Substitutions in a nanobody against an Alteromonadaceae DNA-binding protein

Target, a DNA-binding protein from Alteromonadaceae (possibly a single domain of it): MSKLEKTQKERELAQRIKKDLIEQHGMLVFGKTLYQVLGFTNGDAFRQAFKRGKLPVAVFELEGKRGRYALAEDIANWLASRRMTVNVQEQRGGVP

Starting nanobody, numbered sequentially along the chain: EVQLVESGGGLVQAGGSLRLSCVASGITIRNNLLAWYRQPPGNERDWVATIFSKTTEYADSVKGRFTVSRDNAKNTLYLQMNSLEPEDTATYYCWDLGRKIWGQGTLVTVSS

Computed backbone of the complex, before any changes:
């Protein structure tokens, strides 16, 4: 697959994931859904990563609202990018 | 511990069908991007299908014959394989994007 072809497939996948996320959750993703789509098994791990600035997308707070939020678009773009960069030689991961 | 365990592989004649399962533990599959890959004997792993929520994507070689789905209550990912061909012979793996982990694989052998 050429680099241009891979980039086009990535954009198409991102748009489909974005539409799906927005239909289910709206423009903002938060709570349990947020940490799950980012690959965390629990909220504590997510909160630690947030404190350390180790999250893969921008996560922010909103005035007058509790909790942490991310844009559905940013999550969709990240998911599509990760799908396109899978390293098939990587062994079973470091999650105990 | 996060684990993915594939099952449902076996020997089947060309034209036949199989349904593969991937049971996840330690994570909830509902909000994860999951995929099926396959590794034919002596070859590299090839992408087969992806699922995230309602969004699915298939490799051209399997479109119309394979269907990926999931059962959130059973925390299980499925791959329904119809009209199997000898070229589908491979070890099939499920993959979780969020943890970058693979299952152990399940062997599918399609005889002519």
């Amino acid at each position: 697959m050429s680099k241009l072809e891979k980039t086009q497939k990535e954009r198409e996948l991102a748009q489909r994931i974005k539409k799906d996320l927005i239909e289910q959750h709206g423009m903002l993703v938060f709570g349990k859904t947020l940490y799950q789509v980012l690959g965390f098994t629990n909220g504590d791990a997510f909160r630690q990563a947030f404190k350390r600035g180790k999250l893969p997308v921008a996560v922010f707070e909103l005035e007058g609202k509790r909790g942490r939020y991310a844009l559905a678009e940013d999550i969709a773009n990240w998911l599509a990018s990760r799908r396109m960069t899978v390293n098939v030689q990587e062994q079973r991961g470091g999650v105990p | 511990e996060v684990q993915l365990v594939e099952s449902g592989g076996g020997l089947v004649q060309a034209g036949g069908s199989l349904r593969l399962s991937c049971v996840a533990s330690g994570i909830t599959i509902r909000n994860n991007l999951l995929a099926w890959y396959r590794q034919p004997p002596g070859n590299e792993r090839d992408w087969v299908a992806t699922i995230f929520s309602k969004t699915t994507e298939y490799a051209d070689s399997v479109k119309g014959r394979f269907t990926v789905s999931r059962d959130n209550a059973k925390n299980t990912l499925y791959l329904q394989m119809n009209s199997l061909e000898p070229e589908d012979t491979a070890t099939y793996y499920c993959w979780d994007l969020g943890r970058k982990i693979w299952g152990q694989g399940t062997l599918v052998t399609v005889s002519s």

Every structure and binding outcome here came from a prediction of the interface, not from measurement.

1. Adding F52V to the binder was predicted to make binding much weaker. Phe52, in CDR2, had rested against the target's Ile17, Leu21, Val37 and Leu79, a hydrophobic patch formed by helices. The mutant could not be placed reliably on the target. Valine is also nonpolar, but it was probably too short to span the patch. The starting design remained the baseline.

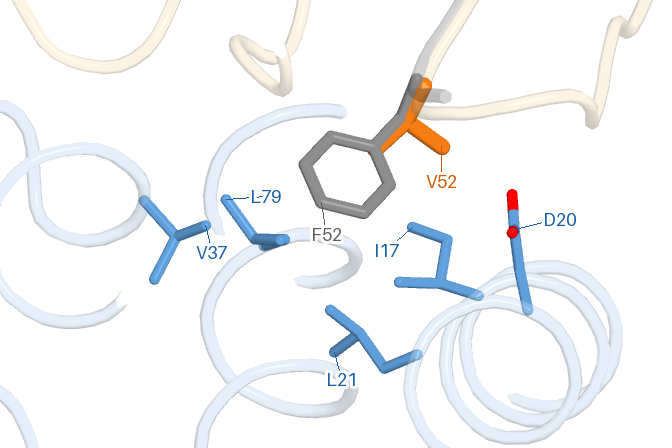
F52V overlaid on the baseline pose, with the old side chain gray, the new one orange, and target residues Ile17, Asp20, Leu21, Val37 and Leu79 blue. These views use one predicted model apiece and draw its polar contacts as dashes; the discussion ignores those that don't recur across predictions.

2. N31Y made predicted binding much weaker. Asn31, in CDR1, had hydrogen-bonded to the target's Gln36 and lain against its Val37. No dependable pose emerged with tyrosine, whose ring may have been too bulky for a site that accommodated a small amide. Asn31 was kept.

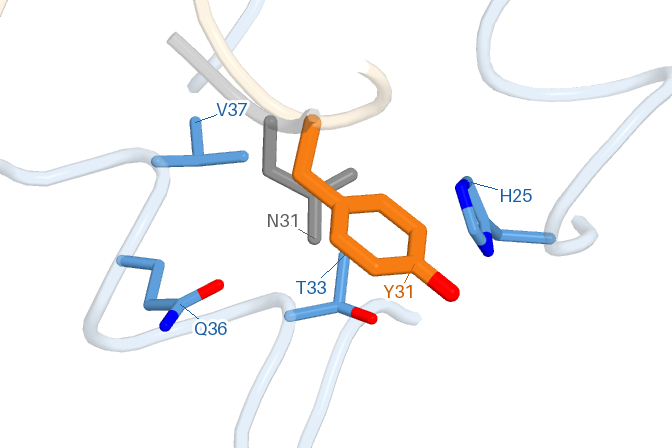
N31Y beside target residues His25, Thr33, Gln36 and Val37.

3. The T56I mutant's computed affinity for the target decreased sharply. Thr56, in CDR2, had hydrogen-bonded through its backbone to the target's Arg16, and the mutant's placement was uncertain. Isoleucine offers the same backbone groups, so that contact did not explain the loss. The baseline was unchanged.

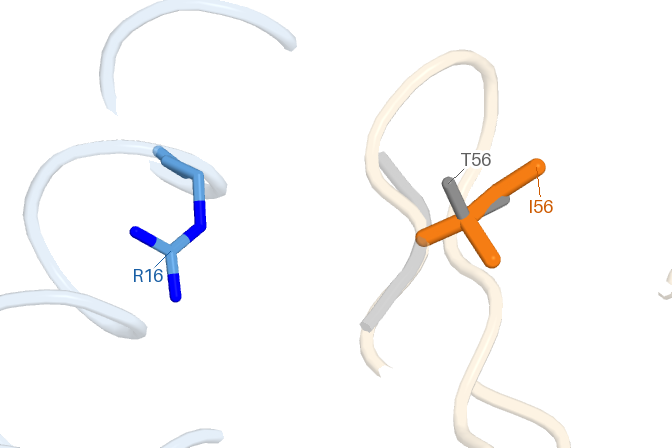
T56I beside the target's Arg16.

4. The binding prediction for T28S/W95F/R99D was a large loss. In CDR1, Thr28 had only grazed the target's Gln36. In CDR3, Trp95 had leaned on target Val86, and Arg99 had hydrogen-bonded to the backbone of target Gly39. The mutant gave no trustworthy pose. The smaller ring or the reversed charge could have been responsible, but the effects could not be separated, and all three substitutions were dropped.

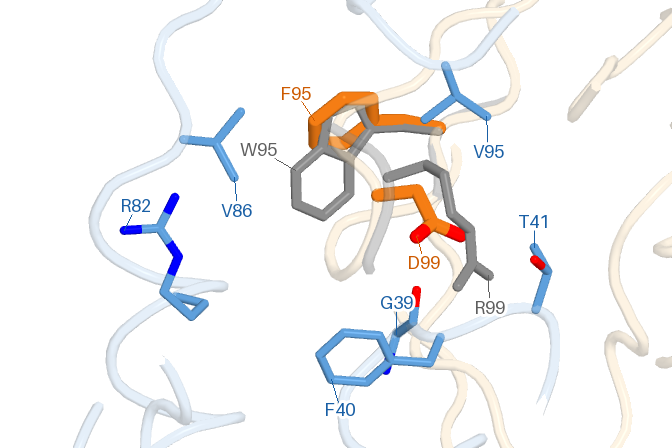
R99D and W95F overlaid on the baseline pose, near target residues including Gly39, Thr41, Arg82 and Val86.

5. With L97F, the nanobody was predicted to be a better binder than the baseline. Leu97, in CDR3, had sat against the target's Leu79 and Arg82. Phe97 instead lay against target Arg83 and hydrogen-bonded through its own backbone to target Arg82, while the binder's Thr50 also settled against Arg83. An aromatic face can pair well with arginine, which may explain the gain. L97F entered the baseline.

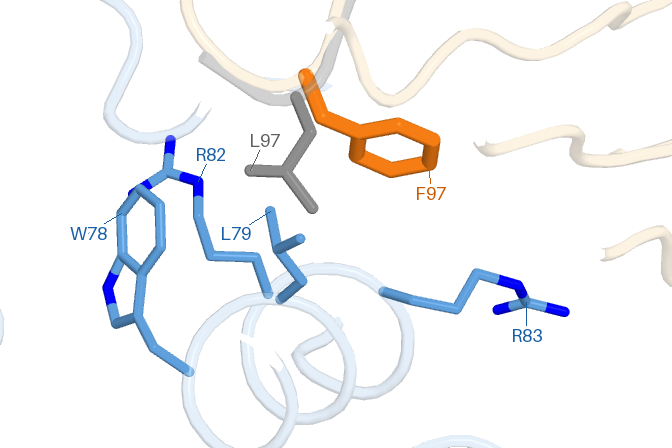
L97F among target residues Trp78, Leu79, Arg82 and Arg83.

6. Adding R99N was expected to make binding tighter. In the baseline, Arg99 of CDR3 had rested on the target's loop residues Gly39 and Thr41. Asn99 stayed against Gly39 and also met target Arg92, hydrogen-bonding to it through both backbone and side chain. A neutral amide plausibly let that arginine approach where another positive charge would have discouraged it. R99N was carried forward.

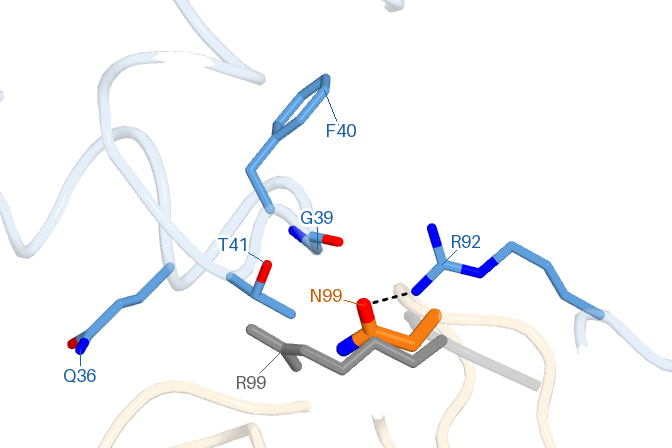
R99N with target residues Gln36, Gly39, Phe40, Thr41 and Arg92.

7. E57R made modelled binding far weaker. Glu57, in CDR2, had formed a salt bridge with the target's Arg83, and the mutant had no reliable placement. The substitution removed the acidic partner and would have put a positive charge beside another, so either effect could have contributed. Glu57 stayed.

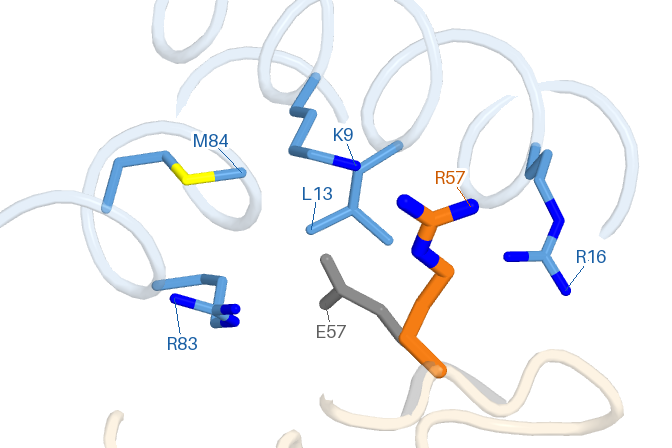
E57R overlaid on the baseline pose, with target residues Lys9, Leu13, Arg16, Arg83 and Met84.

8. The S53L mutant's predicted affinity increased. Ser53, in CDR2, had hydrogen-bonded to the target's Asp20. Leu53 gave up that bond and lay along the target's helical residues Asp20, Leu21 and Gln24, perhaps covering more of the hydrophobic patch's edge. Elsewhere, binder Ile27 reached target Thr41, binder Asn31 gained a hydrogen bond to target His25, and binder Thr55 gained one to the backbone of target Arg16. This mutant became the baseline.

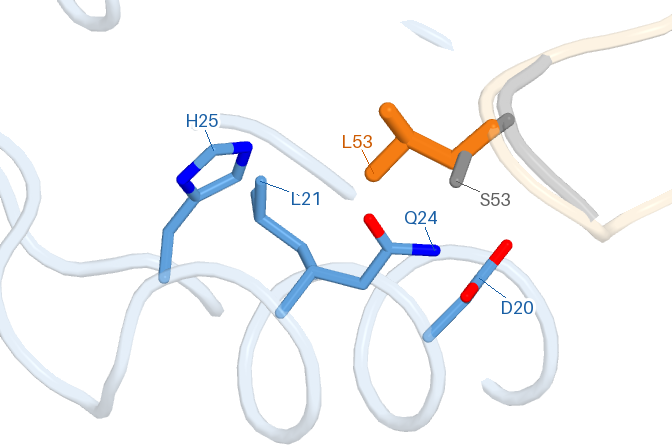
S53L beside target residues Asp20, Leu21, Gln24 and His25.

9. The computed binding call for N31S was a loss. Asn31 of CDR1 had hydrogen-bonded to the target's His25 and Gln36 while touching its Val37. Ser31 only brushed target Thr33, Gln36 and Val37, and binder Ile27 left target Thr41. Serine was probably too short to make the same bonds. Together with the tyrosine result, this suggested a site suited to asparagine's size and polarity. The baseline stood.

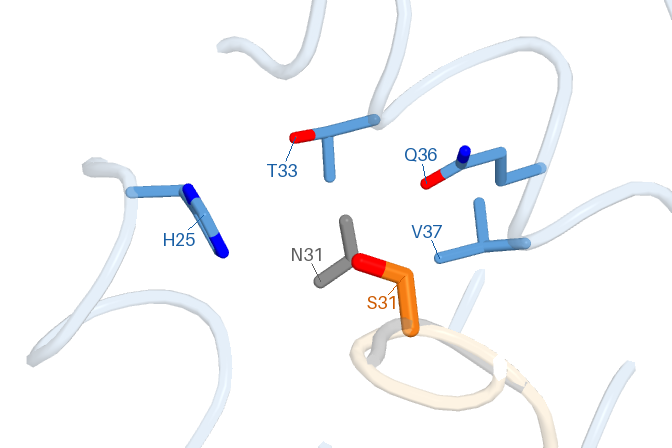
N31S with target residues His25, Thr33, Gln36 and Val37.

10. With L33F, the binder was predicted to be on par with the baseline. Leu33, in CDR1, had contacted the target's Leu79, and Phe33 extended to its Ile17 and Arg83 as well. Binder Trp102 gained hydrogen bonds to the backbone of target Val88 and Glu90, and binder Asn99 settled on target Gly39. However, binder Thr50 lost its hydrogen bond to target Arg83, and binder Ile27 lost target Thr41. The gains and losses may have cancelled, and the mutant was not adopted.

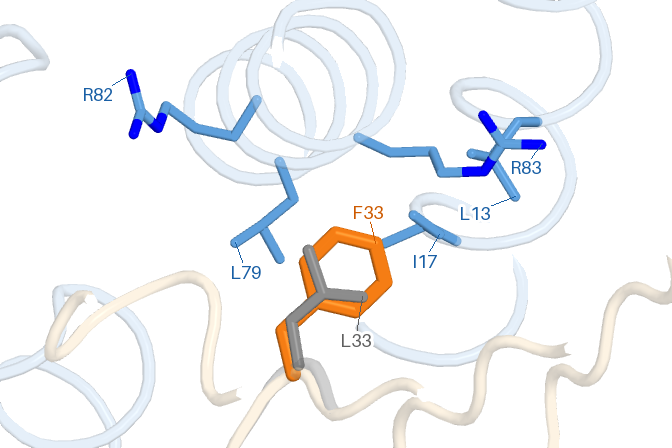
L33F among target residues Leu13, Ile17, Leu79, Arg82 and Arg83.

11. Adding F52M/K54G/G98T was predicted to weaken binding greatly. In CDR2, Phe52 had covered the hydrophobic patch, while Lys54 had lain against target Asp20, bonded to it through the backbone and formed a salt bridge with target Glu23. Gly98, in CDR3, had scarcely reached target Gly39. The mutant's pose was unresolved. Losing the ring, losing the charge or loosening CDR2 with glycine could each have mattered, as could the added threonine. None of the substitutions was kept.

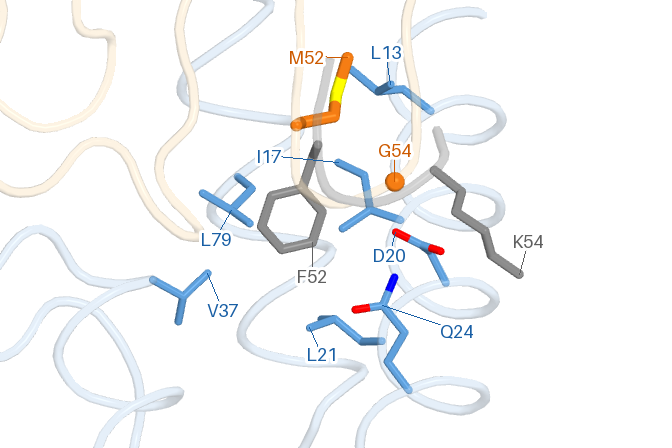
F52M and K54G near target residues including Ile17, Asp20, Leu21, Val37 and Leu79.

12. E57S made predicted binding much weaker. Glu57 of CDR2 had touched the target's Leu13 besides pairing with its Arg83, and the mutant could not be positioned with confidence. Serine brings no repelling charge, so the loss of the salt bridge was the simplest explanation for both this result and E57R. The baseline kept its glutamate.

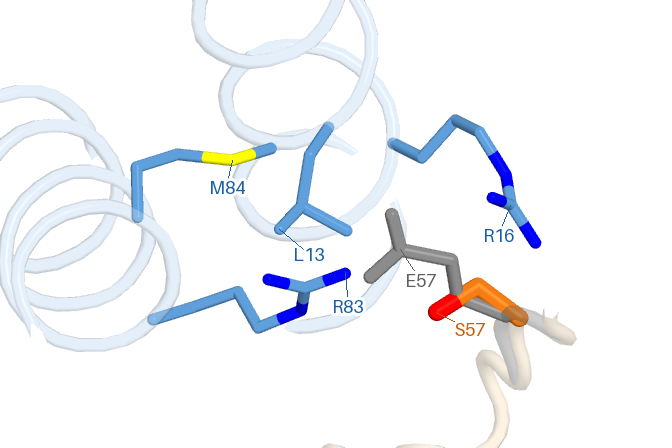
E57S overlaid on the baseline pose, with target residues Leu13, Arg16, Arg83 and Met84.

13. When T56I was made in the current baseline, computed affinity again decreased sharply. The backbone hydrogen bond from Thr56 of CDR2 to target Arg16 gave way to a glancing contact. Binder Asn31 lost its bond to target His25, and binder Ile27 left target Thr41. New contacts from binder Thr28 and Asn31 to target Gln36, and from binder Arg30 to target Gln24, did not compensate. Isoleucine may have shifted how CDR2 sat on the helix. Thr56 was retained.

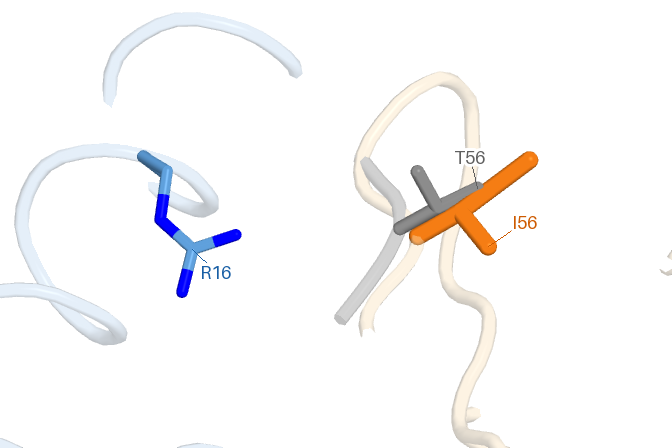
T56I next to the target's Arg16.

14. The binding prediction for G98V was essentially no change. Gly98 of CDR3 had only skimmed the target's Gly39, whereas Val98 rested on that residue and on target Trp78. Binder Thr28 gained a hydrogen bond to target Gln36 and binder Asn99 gained one to the backbone of target Gly39, while binder Ile27 lost target Thr41. There appeared to be room for a side chain here, but valine brought no clear benefit and was not carried forward.

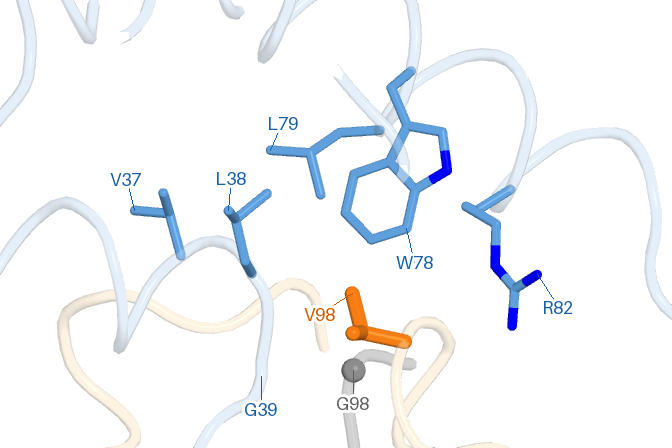
G98V among target residues Val37, Leu38, Gly39, Trp78, Leu79 and Arg82.

15. With F52V made in the current baseline, the nanobody was predicted to be a far poorer binder. Phe52 of CDR2 had spanned the target's Ile17, Leu21, Val37 and Leu79, but Val52 reached only Ile17. Binder Thr55 also moved against Ile17, while binder Asn31 lost its bond to target His25 and binder Leu53 left target Gln24. This supported the inference that valine left the patch underfilled. Phe52 stayed.

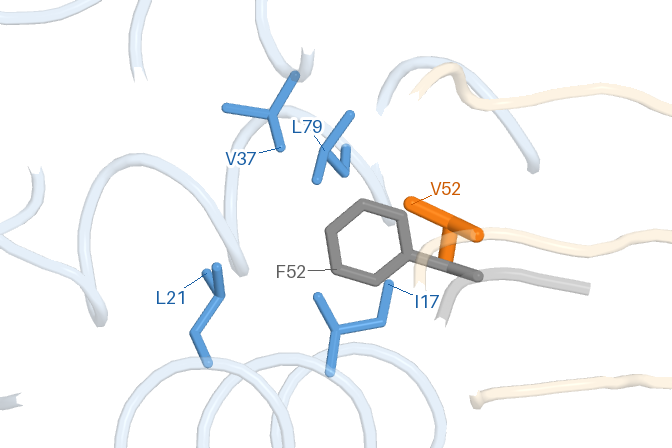
F52V with target residues Ile17, Leu21, Val37 and Leu79.

16. Adding N32S/L33F/G98Q was expected to make binding tighter. In CDR1, Asn32 had grazed target Gln36 and Ser32 made no lasting contact, while Phe33 again added target Ile17 and Arg83 to the contact with Leu79. In CDR3, where glycine had hardly met the target, Gln98 lay against its Leu38, Gly39, Trp78 and Leu79. The glutamine also hydrogen-bonded to the backbone of target Val37 and, through its own backbone, to target Arg82. Binder Thr28 and Asn31 engaged target Gln36 more closely, although binder Ile27, Phe52 and Thr55 lost their respective contacts with target Thr41, Val37 and the Arg16 backbone. L33F alone had been neutral, so glutamine's reach and polar tip were a plausible source of the gain, but N32S or a joint effect could not be excluded. All three entered the baseline.

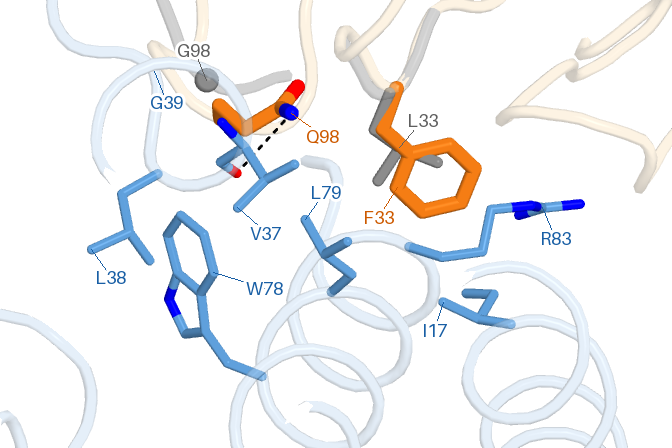
G98Q and L33F with target residues Ile17, Val37, Leu38, Gly39, Trp78, Leu79 and Arg83.

17. L53S/F97I/N99Y made modelled binding weaker. In CDR2, Ser53 exchanged leucine's packing against target Asp20 and Leu21 for hydrogen bonds to Asp20 and Gln24. In CDR3, Ile97 stayed against target Arg82 and Arg83 but lost Val86. Tyr99 traded asparagine's bond to the target's Gly39 backbone for one to its Phe40 backbone and lay along that loop. Despite some new packing elsewhere, binder Thr28 lost target Gln36 and binder Asn31 lost target His25. Undoing the helpful S53L probably contributed, though no substitution was isolated here. The baseline held.

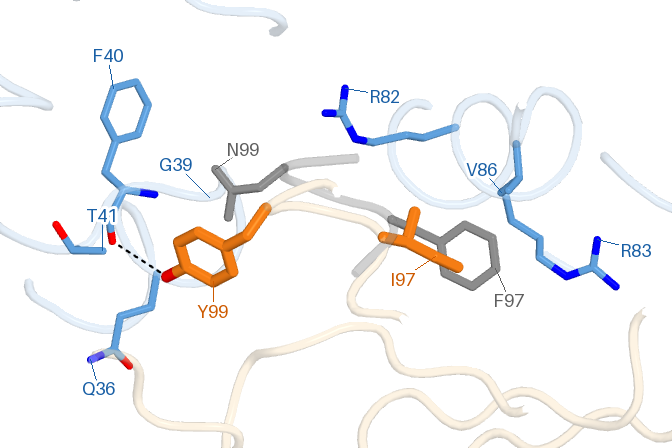
N99Y and F97I near target residues including Gly39, Phe40, Thr41, Arg82, Arg83 and Val86.

18. The T28K/F33V/F52I mutant's predicted affinity decreased steeply. Thr28 of CDR1 had hydrogen-bonded to target Gln36, and the binder's Phe33 and Phe52 had together covered target Ile17, Leu21, Leu79 and Arg83. No credible pose was obtained. Replacing both rings with smaller branched side chains probably hollowed out the interface, consistent with F52V, although lysine's share was unknown. The mutant was discarded.

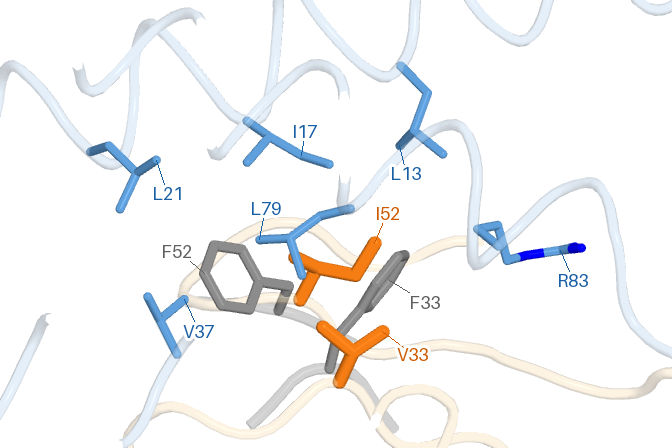
F52I and F33V with target residues Leu13, Ile17, Leu21, Val37, Leu79 and Arg83.

The best design was mutant 16, which carried N32S/L33F/S53L/L97F/G98Q/R99N. It was predicted to bind far better than the starting nanobody, and its interface was modelled with confidence.

Final sequence: EVQLVESGGGLVQAGGSLRLSCVASGITIRNSFLAWYRQPPGNERDWVATIFLKTTEYADSVKGRFTVSRDNAKNTLYLQMNSLEPEDTATYYCWDFQNKIWGQGTLVTVSS

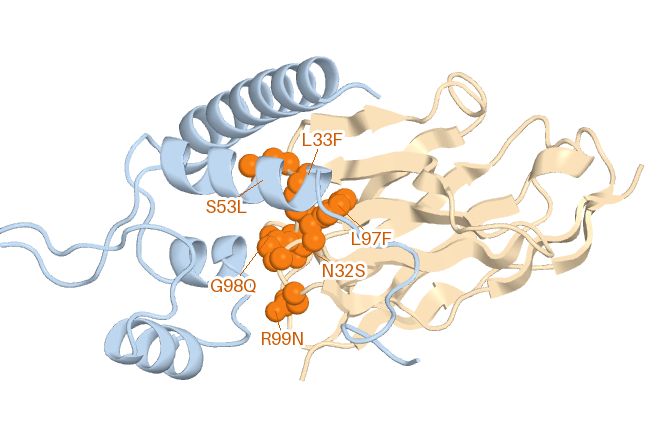
The whole final complex, with the target pale blue, the binder pale orange and the side chains that differ from the start as orange spheres.

The predictions favored a binder that covered the target's hydrophobic patch around Ile17, Leu21 and Leu79 with large nonpolar side chains: phenylalanine at binder position 52, with leucine at 53 along the edge. They also favored phenylalanine at binder position 97, against target Arg82 and Arg83. Around this core they preferred specific polar partners, namely binder Glu57 for target Arg83, binder Asn31 for target His25 and Gln36, and binder Thr56 with its backbone bond to target Arg16. Near the target's Gly39, neutral asparagine at binder position 99 did better than arginine. The binder's Ser32, Phe33 and Gln98 were favored as a set. Its framework residues Tyr37, Arg45 and Trp47 also met the target but were never varied.

The changes to avoid, according to the predictions, were shrinking the binder's Phe52, removing or reversing the charge of its Glu57, putting isoleucine at position 56, and replacing Asn31 with a shorter or much bulkier side chain. Extra nonpolar contact alone, as with L33F or G98V, was not enough to improve predicted binding.